The target is an RNA polymerase ECF-type sigma factor from Cytophagales; the sequence shown may be a single domain of it.

Target sequence: MKSKEKEFLDLIAKHQKIIHKVCHLYTDNQDDHEDLFQEILLQLWQGYPRFKGDAKVTTWMYRVSLYTAISSIKKKHKRKEEAIYIQEQEQIEKTDPYEFENLRAAIDTLSETDKALVMLYLEEKSYKETADIMGMTESNVGVKLNRIKKKLKEILIAQ

Starting binder, the first baseline: MSEEEKEFEDQLGRPALVITEEQAKTYWRAKGGEGEPTPEEIERAKESFRQLILKILEEEKKQ

The predicted pose of the binder on its target:
């Protein structure tokens, strides 16, 4: 009982930066960061007894953290895809390339899944490891990252 | 307790750290709970999970 809790605490102490990076990617204020951090910890704790070491522990932590973050956002935006006339207005204003002055602002325009791919690329994860984390093929990772890099380059150069 | 640890805990909103009933049930079941927890078990689970989070955050400050 206590040995399992101690193992978990030691794991988090060693790798908690993974959790904070995911929180920082998907939240824009301290309160939301803390809420997401708390939820990720819960999901890691729930899954820890079932983690059999069939992947690197850091791969598993990324997988749980990203899935939790993306799922949380999708729940908050259940009706977003249906706000066409609002999205059209925002889309017109958001497509002005002059308003994206840095890499972070450009990344924020990406879908939640594409944000994760960019983060893992910047963390220097291989395409194979990224595929394992995201539950997609290496070929898919490569195609998506190439499209994302072109999109980000266009946004940043137009400045 | 250092002043920095006290300020860190105050910034995190103790005892106002919000643990939802859904989160408490998840935590309780992860520790072996079966069926539907009683209200008393839910409140204990909230406190236990709160303490786990506080331990993690305290360890973070020591680094």
């Amino acid at each position: 009982m206590k040995s399992k809790e101690k193992e978990f605490l030691d794991l988090i102490a060693k790798h908690q930066k993974i959790i904070h990076k995911v929180c920082h990617l998907y939240t824009d204020n301290q309160d939301d960061h803390e809420d997401l951090f708390q939820e990720i910890l819960l999901q890691l704790w729930q899954g820890y007894p079932r983690f059999k070491g069939d992947a690197k522990v850091t791969t598993w932590m990324y997988r749980v953290s990203l899935y939790t973050a993306i799922s949380s956002i999708k729940k908050k935006h259940k009706r977003k895809e249906e706000a066409i006339y609002i999205q059209e207005q925002e889309q017109i204003e958001k497509t002005d390339p002059y308003e994206f002055e840095n890499l972070r602002a450009a990344i924020d325009t990406l879908s939640e899944t594409d944000k994760a791919l960019v983060m893992l690329y910047l963390e220097e994860k291989s395409y194979k490891e990224t595929a394992d984390i995201m539950g997609m093929t290496e070929s898919n990772v490569g195609v998506k990252l190439n499209r994302i890099k072109k999109k980000l380059k266009e946004i940043l150069i137009a400045q | 307790m250092s002043e920095e640890e006290k300020e860190f805990e105050d910034q995190l909103g103790r005892p106002a750290l919000v643990i939802t009933e859904e989160q408490a049930k998840t935590y309780w079941r992860a520790k072996g709970g079966e069926g539907e927890p009683t209200p008393e078990e839910i409140e204990r689970a909230k406190e236990s999970f709160r303490q786990l989070i506080l331990k993690i955050l305290e360890e973070e400050k020591k680094q």

Structures and binding effects here are all computed by models, not measured, and should not be taken as experimental results.

## Mutant 1: I19->W, K31->I, Q63->N

Is the mutant carrying I19->W, K31->I and Q63->N an improvement over the baseline for binding the target?

Prediction: No, it's a step backward, and a large one. The baseline stays as it is.

In the baseline, I19, in a binder loop, rests against the target's Q38. K31, on binder helix 2, lies along the target's W45, and the side chain of Q63, at the binder's tail, hydrogen-bonds to the backbone of the target's A13. For the mutant, the model settles on no reliable pose, so its new contacts can't be read. One inference is that N63, shorter than glutamine, reaches A13 less well. With three mutations made together, the blame can't be assigned.

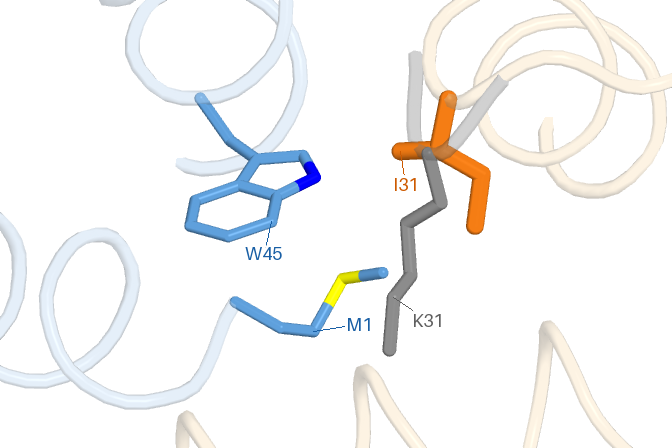
Close-up of K31->I laid onto the baseline's pose, with the old side chain in gray, the new one in orange and the target's M1 and W45 in blue. Dashes in these pictures mark polar contacts in a single prediction; a bond that most other predictions lack is treated as absent in the text.

## Mutant 2: Q11->P, L12->R, I53->V

Does the mutant with Q11->P, L12->R and I53->V lose affinity for the target?

Prediction: Yes, affinity is lost, by a wide margin. The baseline is kept.

Q11 and L12 sit on binder helix 1, at the edge of the interface: Q11 has no lasting contact with the target, and L12 only grazes the target's E34. I53, on helix 3, is more involved, lying against the target's Q38. The mutant's pose is too uncertain to show what replaces these contacts. R12 would bring a positive charge near the negative E34, which might be expected to help, so the contacts don't explain the size of the loss.

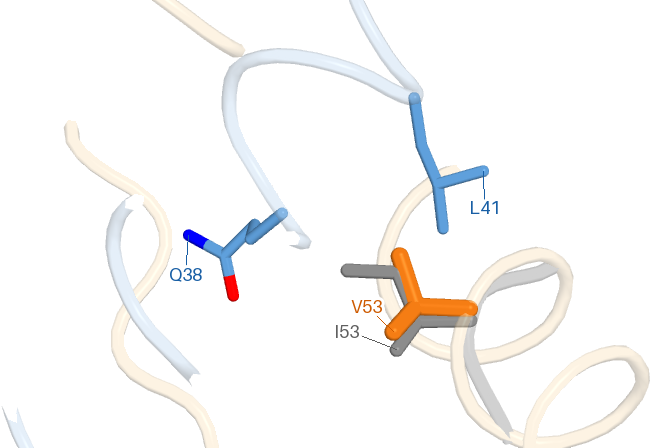
Close-up of I53->V with the target's Q38 and L41.

## Mutant 3: E22->T

Relative to the baseline, is the E22->T mutant a tighter or a looser binder of the target?

Prediction: Looser. The baseline does not change.

E22 sits near the start of binder helix 2. In this baseline it makes no steady contact with the target, so there is no obvious interaction for the mutation to break. Threonine is smaller and uncharged, but the model gives no dependable pose in which to see what that changes. The contacts leave this result unexplained. It is still informative, because a single mutation at a seemingly idle position carries a predicted cost.

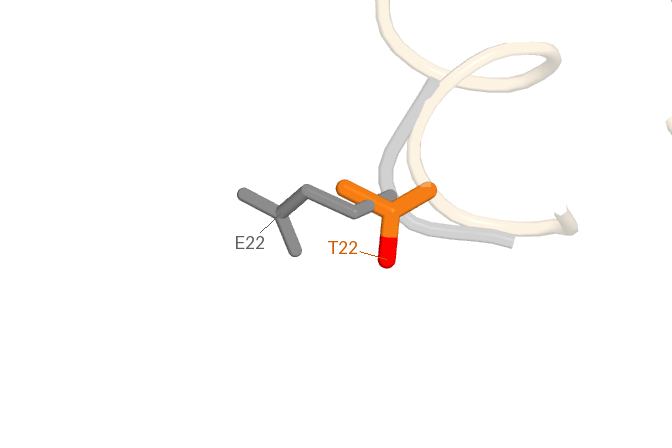
Close-up of E22->T, where no target residue is close enough to be drawn.

## Mutant 4: I56->V

How does I56->V alter the way the binder recognises the target?

Prediction: Recognition improves. This mutant becomes the new baseline, so V56 is carried forward.

I56 is on binder helix 3, surrounded by the target's L9, I12, F37 and L41, all nonpolar. V56 keeps I12, F37 and L41 but gives up L9. Nearby, the binder's I53 gains contact with L41, while I19 lets go of Q38. The count of contacts hardly argues for a gain. An inference is that valine, slightly smaller but just as nonpolar, fits this greasy patch with less crowding.

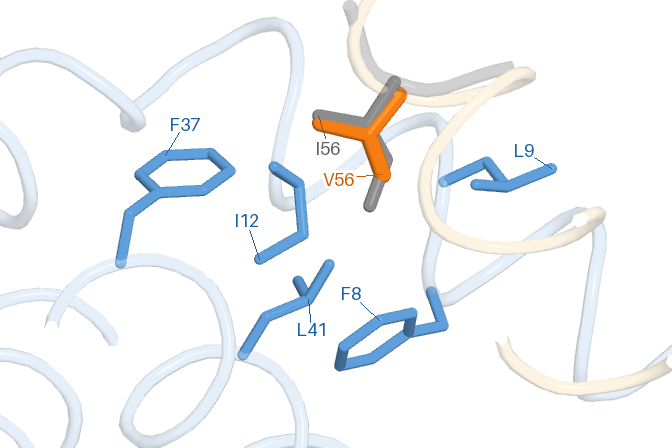
Close-up of I56->V with the target's F8, L9, I12, F37 and L41.

## Mutant 5: Q23->K

Is the Q23->K mutant an improvement over the baseline for binding the target?

Prediction: No, it's a step backward, and a large one. The baseline remains the design with V56.

Q23, on binder helix 2, does two jobs: it hydrogen-bonds to the target's E39 and lies against the target's L42. A lysine might look attractive here, since its positive charge could pair with the negative E39. The model doesn't reward the swap, and it offers no trustworthy pose for K23. The inference is that glutamine's neutral, polar side chain serves this spot in a way that a charged one does not replace.

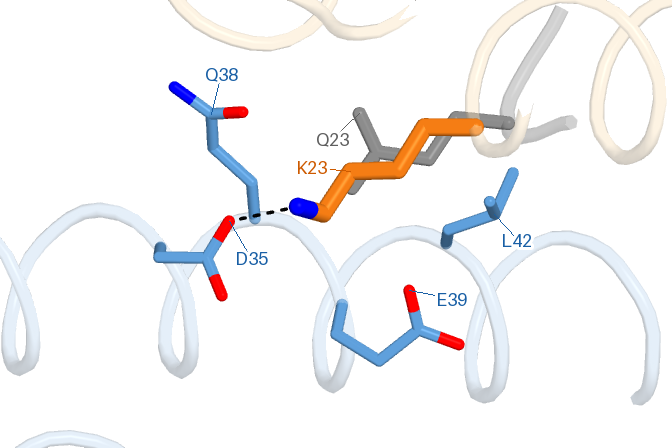
Close-up of Q23->K with the target's D35, Q38, E39 and L42.

## Mutant 6: K55->H

Does the K55->H mutant lose affinity for the target?

Prediction: Yes, affinity is lost. K55 stays in the baseline.

K55 is on binder helix 3. Its positive charge forms a salt bridge with the target's E5, and its chain also lies against the target's L9. H55 keeps the contact with L9 but loses the salt bridge. Other contacts shift too: the binder's L52 trades the target's E5 for L41, and Q63 drops its hydrogen bond to the backbone of A13. The likely reason, by inference, is charge: histidine is mostly neutral at ordinary pH, so it is a poorer partner for E5.

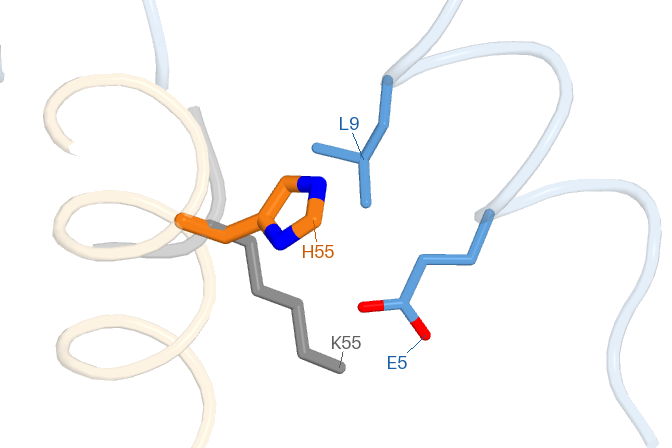
Close-up of K55->H with the target's E5 and L9.

## Mutant 7: Q23->T, Y27->L, W28->Y

Relative to the baseline, is the mutant with Q23->T, Y27->L and W28->Y a tighter or a looser binder of the target?

Prediction: Looser, by a large margin. None of the three mutations is kept.

All three positions are on binder helix 2. Q23 hydrogen-bonds to the target's E39 and touches L42; Y27 lies against the target's L42 and W45; W28 has no steady target contact. The mutant has no pose clear enough to interpret. An inference is that T23 is too short to stand in for glutamine, but Y27 also loses its aromatic ring, and the separate costs can't be told apart.

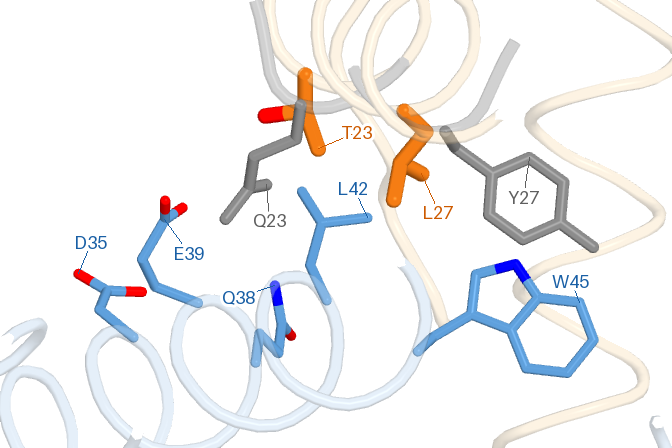
Close-up of Q23->T and Y27->L laid onto the baseline's pose, with the target's D35, Q38, E39, L42 and W45.

## Mutant 8: F49->P, I53->V, E60->D

How do F49->P, I53->V and E60->D together alter the way the binder recognises the target?

Prediction: Recognition worsens, and severely. The baseline is unchanged.

These positions run along binder helix 3. F49 rests against the target's L42, I53 against Q38 and L41, and E60 against Q16, with a hydrogen bond to the target's H20. The model can't place the mutant with confidence, so the fate of each contact is unknown. Replacing F49 removes a large aromatic side chain from a nonpolar neighbor, which is a plausible reason for part of the loss. That is an inference, since all three mutations arrive together.

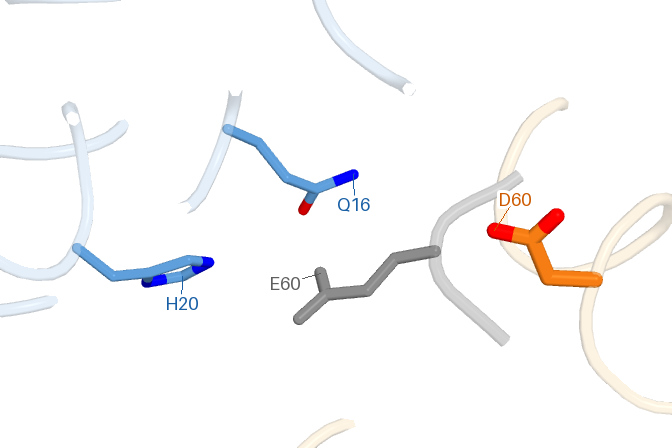
Close-up of E60->D laid onto the baseline's pose, with the target's Q16 and H20.

## Mutant 9: E60->A

Is the E60->A mutant an improvement over the baseline for binding the target?

Prediction: No, it's a step backward. E60 stays for now.

E60 lies toward the end of binder helix 3, where it rests against the target's Q16 and hydrogen-bonds to the target's H20. A60 loses the hydrogen bond and keeps only a slight contact with Q16. Here the mutation stands alone, so the predicted loss belongs to it. The inference is one of size: alanine's side chain is too short to cover Q16 or reach H20.

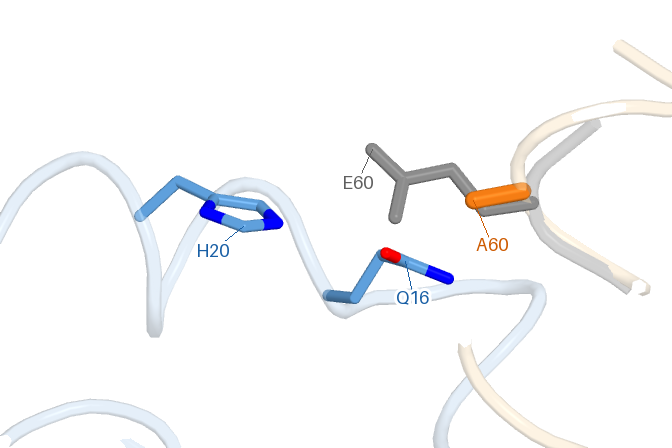
Close-up of E60->A with the target's Q16 and H20.

## Mutant 10: A30->D

Does the A30->D mutant lose affinity for the target?

Prediction: Yes, affinity is lost, and heavily. The baseline keeps A30.

A30 is on binder helix 2, with its small side chain against the target's Q46 and the target's W45 close by. D30 is larger and negatively charged, and the model finds no pose for it that can be relied on. An inference is that this tight spot suits a small, uncharged side chain, and that aspartate brings bulk and charge without a clear partner.

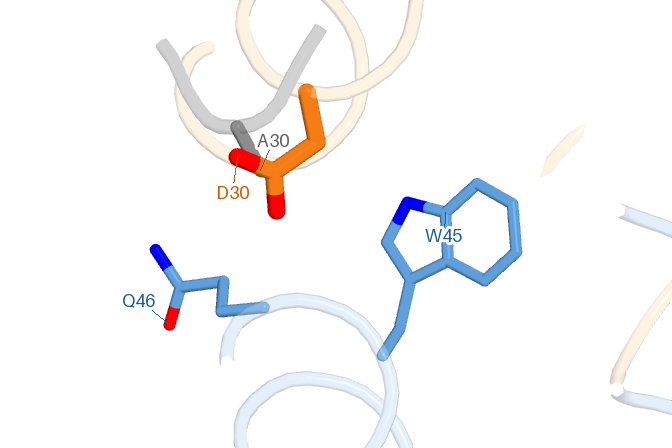
Close-up of A30->D with the target's W45 and Q46.

## Mutant 11: L57->Y, E59->Y, E60->I

Relative to the baseline, is the mutant with L57->Y, E59->Y and E60->I a tighter or a looser binder of the target?

Prediction: Tighter. All three mutations enter the new baseline.

They sit near the end of binder helix 3. L57 only brushes the target's F37, while Y57 lies firmly against it. E59 has a slight contact with A13; Y59 reaches the target's M1, L9 and D10. I60 keeps E60's contact with Q16 but gives up the hydrogen bond to H20. Elsewhere, the binder's L17 gains Q38 and V56 gains L9, while L52 loses L9. By inference, aromatic and nonpolar surface suits this stretch better than two negative charges, though the trio shares the credit.

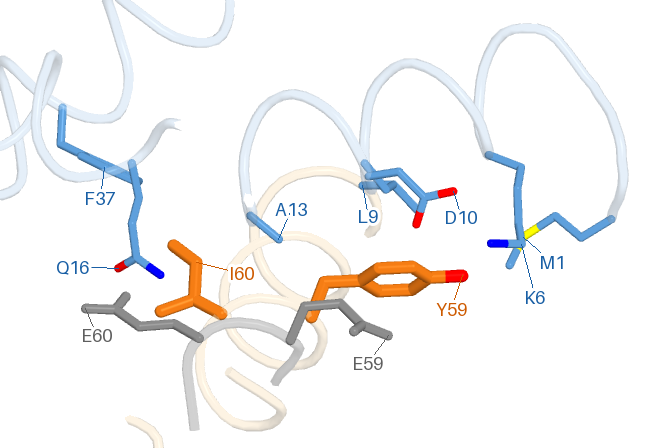
Close-up of E60->I and E59->Y with the target's M1, K6, L9, D10, A13, Q16 and F37.

## Mutant 12: L17->A, I19->V, K31->E

How do L17->A, I19->V and K31->E together alter the way the binder recognises the target?

Prediction: Recognition improves. The baseline now also carries A17, V19 and E31.

L17 and I19 are in the loop before binder helix 2, and K31 is at that helix's far end. L17 rests against the target's Q38, and A17 only grazes it. Position 19 has a slight contact with Q38 before and after. K31 has a faint contact with the target's W45, whereas E31 hydrogen-bonds to it. That new bond is a plausible contributor, by inference, but the three mutations come as a package and none can be singled out.

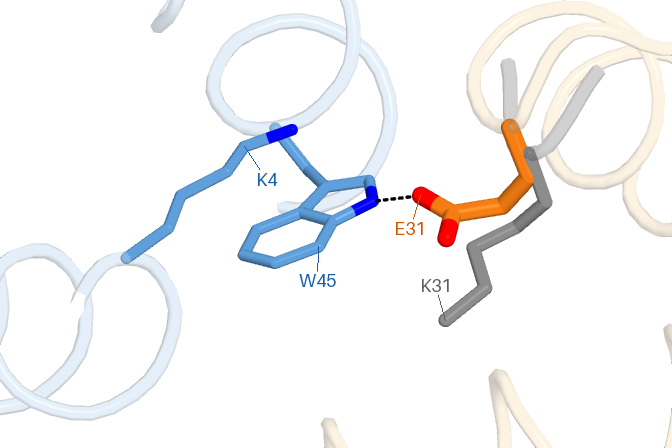
Close-up of K31->E with the target's K4 and W45.

## Mutant 13: Y57->L

Is the Y57->L mutant an improvement over the baseline for binding the target?

Prediction: No, it's a step backward. Y57 stays in the baseline.

This mutation restores the starting residue at position 57 on binder helix 3, in a design that has changed around it. Y57 lies against the target's F37; L57 has only a slight contact there. Meanwhile the binder's Y59 picks up hydrogen bonds to the target's K6 and D10, yet the prediction still falls. The inference is that the aromatic ring of Y57 covers F37 better than leucine does, and that this matters more than the new polar contacts.

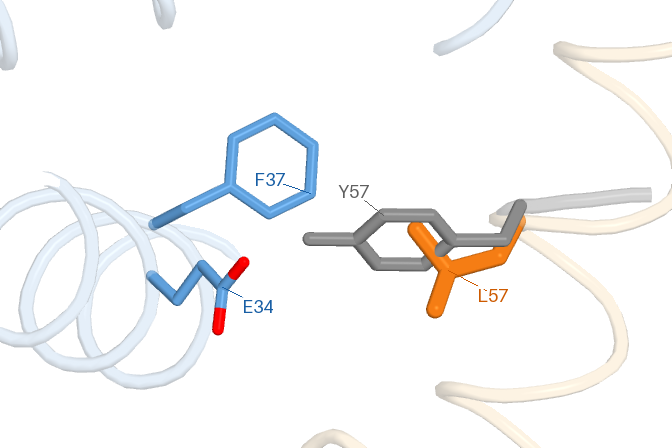
Close-up of Y57->L with the target's E34 and F37.

## Mutant 14: Y59->W

Does the Y59->W mutant lose affinity for the target?

Prediction: Yes, affinity is lost, and the drop is large. The baseline keeps Y59.

Y59, on binder helix 3, rests against the target's L9. On paper W59 does more: it touches the target's K6, L9 and D10 and hydrogen-bonds to D10, while the binder's I60 gains A13. The one listed loss is V56's contact with the target's F37. These contacts don't account for so large a drop. Tryptophan is bulkier than tyrosine, and the extra size may disturb the fit, but that is only an inference.

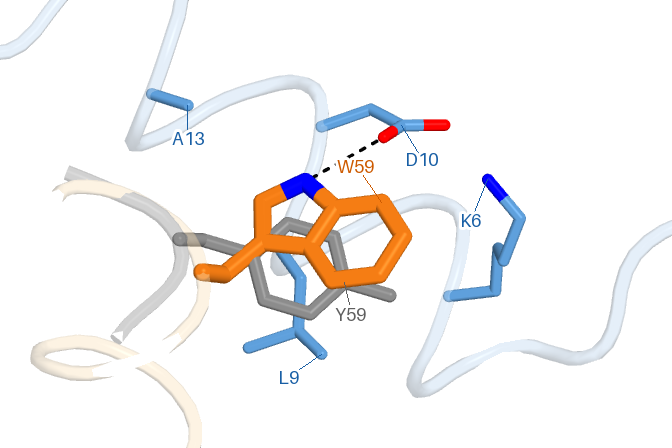
Close-up of Y59->W with the target's K6, L9, D10 and A13.

## Mutant 15: P15->M, E22->K, E31->V

Relative to the baseline, is the mutant with P15->M, E22->K and E31->V a tighter or a looser binder of the target?

Prediction: Looser, by a wide margin. The baseline carries on without these mutations.

P15, in the loop after binder helix 1, just grazes the target's E34. The two helix 2 positions do more in this baseline: E22 forms a salt bridge with the target's K75, and E31 hydrogen-bonds to W45. The mutant's pose is too doubtful to read. The plainest inference concerns charge: K22 would put a positive side chain where the target already has the positive K75. How much each mutation costs remains unknown.

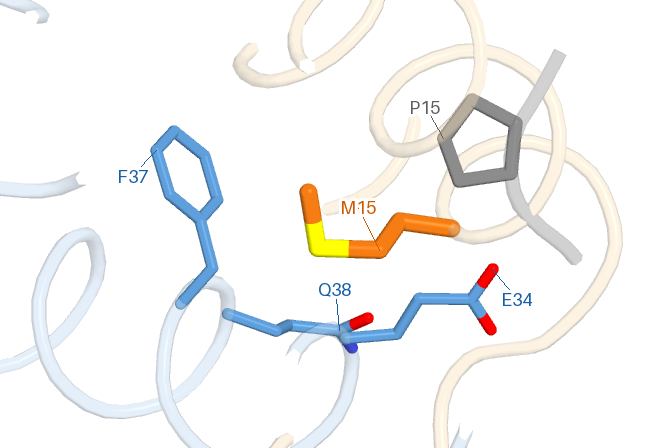
Close-up of P15->M with the target's E34, F37 and Q38.

## Mutant 16: A17->L, A30->R, Y59->E

How do A17->L, A30->R and Y59->E together alter the way the binder recognises the target?

Prediction: Recognition worsens, by a large amount. The baseline is retained.

L17, in the loop, grazes the target's Q38 just as A17 does. On helix 2, R30 adds to A30's contact with Q46: it also touches W45 and P49, and its side chain hydrogen-bonds to the backbone of W45. On helix 3, E59 keeps L9, adds A13 and forms a salt bridge with the target's K6. However, it also sits near the target's D10, and those two negative charges should repel. That repulsion is an inferred cost, and the mutant doesn't isolate it.

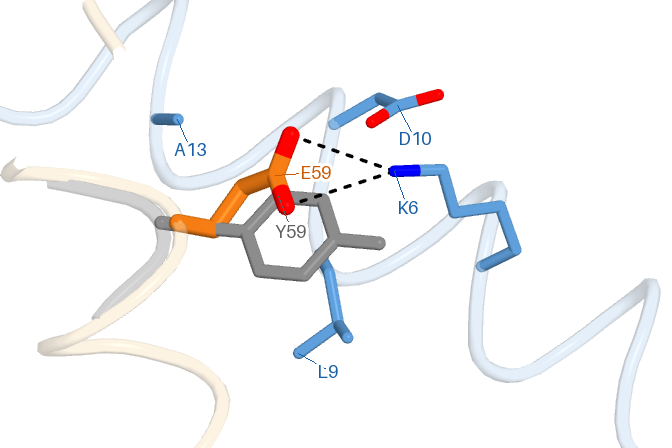
Close-up of Y59->E with the target's K6, L9, D10 and A13.

## Mutant 17: E22->R, L52->F, I60->A

Is the mutant with E22->R, L52->F and I60->A an improvement over the baseline for binding the target?

Prediction: No, it's a step backward. The baseline holds.

On binder helix 2, R22 swaps E22's salt bridge with the target's K75 for one with the target's E39. On helix 3, F52 keeps L52's contacts with the target's E5, F8 and W45 and adds L41. I60 rests against the target's Q16, while A60 has only slight contacts with A13 and Q16. The binder's K55 also stops lying against E5. The small size of A60 is a likely weakness, by inference, but the loss belongs to the group.

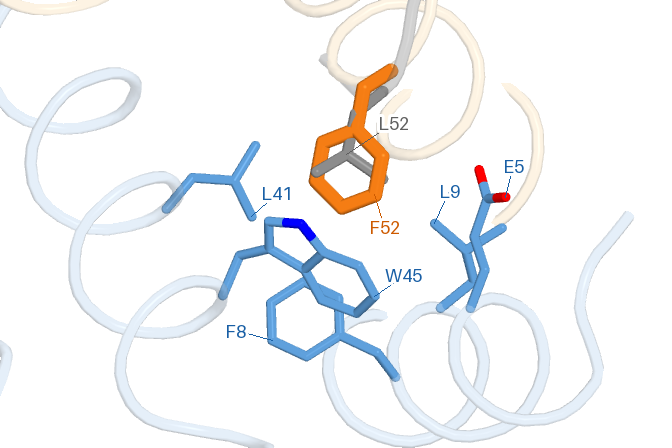
Close-up of L52->F with the target's E5, F8, L9, L41 and W45.

## Mutant 18: Y57->V

Does the Y57->V mutant lose affinity for the target?

Prediction: Yes, affinity is lost. Y57 remains in the baseline.

Y57 lies against the target's F37 from binder helix 3, and V57 has no steady contact with the target at all. Some contacts appear elsewhere: the binder's E5 forms a salt bridge with the target's K17, L12 reaches F37, and I53 reaches L41. The binder's L52 loses the target's E5. By inference, valine is too small, and lacks the aromatic ring, to cover F37 from this position.

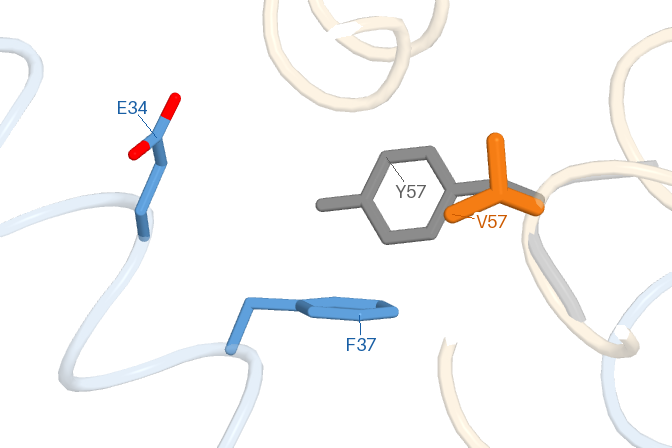
Close-up of Y57->V with the target's E34 and F37.

## Mutant 19: P15->F, A17->G, Q23->K

Relative to the baseline, is the mutant with P15->F, A17->G and Q23->K a tighter or a looser binder of the target?

Prediction: Looser, and by a large margin. The baseline stands.

In the loop, F15 gains the target's Q38, while G17 loses A17's slight contact with that residue. On helix 2, Q23 hydrogen-bonds to the target's Q38 and E39 and touches L42. K23 turns to the target's D35 instead, with a salt bridge and a hydrogen bond to its backbone, and still touches E39 and L42. The inference is that this new charge pairing doesn't make up for glutamine's lost hydrogen bonds, though the loop mutations may share the blame.

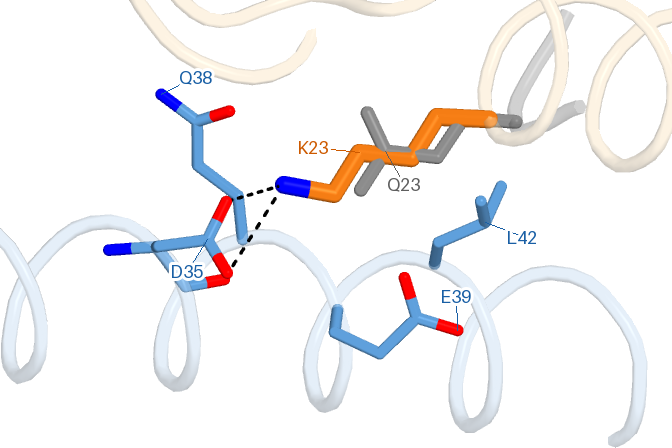
Close-up of Q23->K with the target's D35, Q38, E39 and L42.

## The best design

The overall best is the baseline reached with mutant 12. It differs from the start by L17->A, I19->V, K31->E, I56->V, L57->Y, E59->Y and E60->I, and it is predicted to bind far better than the starting design.

Final binder: MSEEEKEFEDQLGRPAAVVTEEQAKTYWRAEGGEGEPTPEEIERAKESFRQLILKVYEYIKKQ

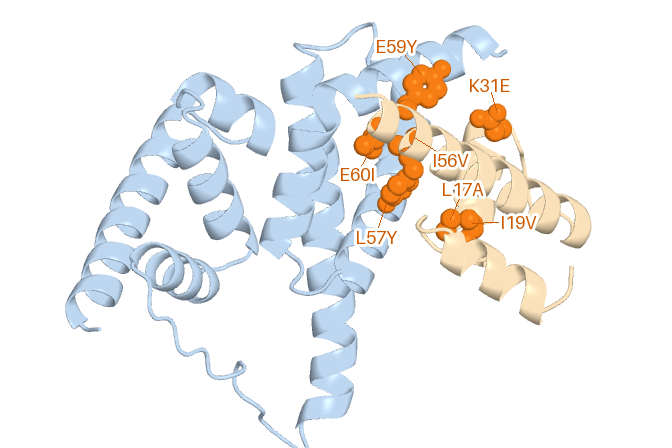
The whole final complex, with the target in pale blue, the binder in pale orange and the side chains that differ from the start as orange spheres.

## What this target wants from a binder

The predictions favor a nonpolar face on binder helix 3. F49, L52, I53, V56 and Y57 meet a target surface that includes F8, L9, F37, L41, L42 and W45. Position 56 favors valine over isoleucine. Position 57 favors tyrosine, since leucine and valine each weaken the prediction when tried alone.

Further along that helix, tyrosine is the best residue seen at 59. Tryptophan alone is much worse there despite its added contacts, and glutamate appears only in a failing group. Position 60 favors a side chain with some reach over alanine. Isoleucine serves in the best design, though it arrived with other mutations.

Polar partners matter at a few chosen places. K55 should keep its positive charge for the target's E5. Q23 should stay a neutral hydrogen-bonding residue near Q38 and E39; lysine fails there even when it finds D35. On helix 2, glutamate is favored at 22, where it can pair with K75, and probably at 31, where it bonds with W45. The evidence at 31 comes only from grouped mutations.

Position 30 favors small, uncharged alanine: aspartate fails alone, and arginine fails in a group. Alanine at 17 looks acceptable, but no mutant tests it by itself.

What to avoid, then, is charge at position 30, loss of the aromatic ring at 57, and bulk added at 59 for the sake of more contacts. Several mutants gain contacts and are still predicted to bind worse, so a longer contact list is not a reliable sign of a better binder.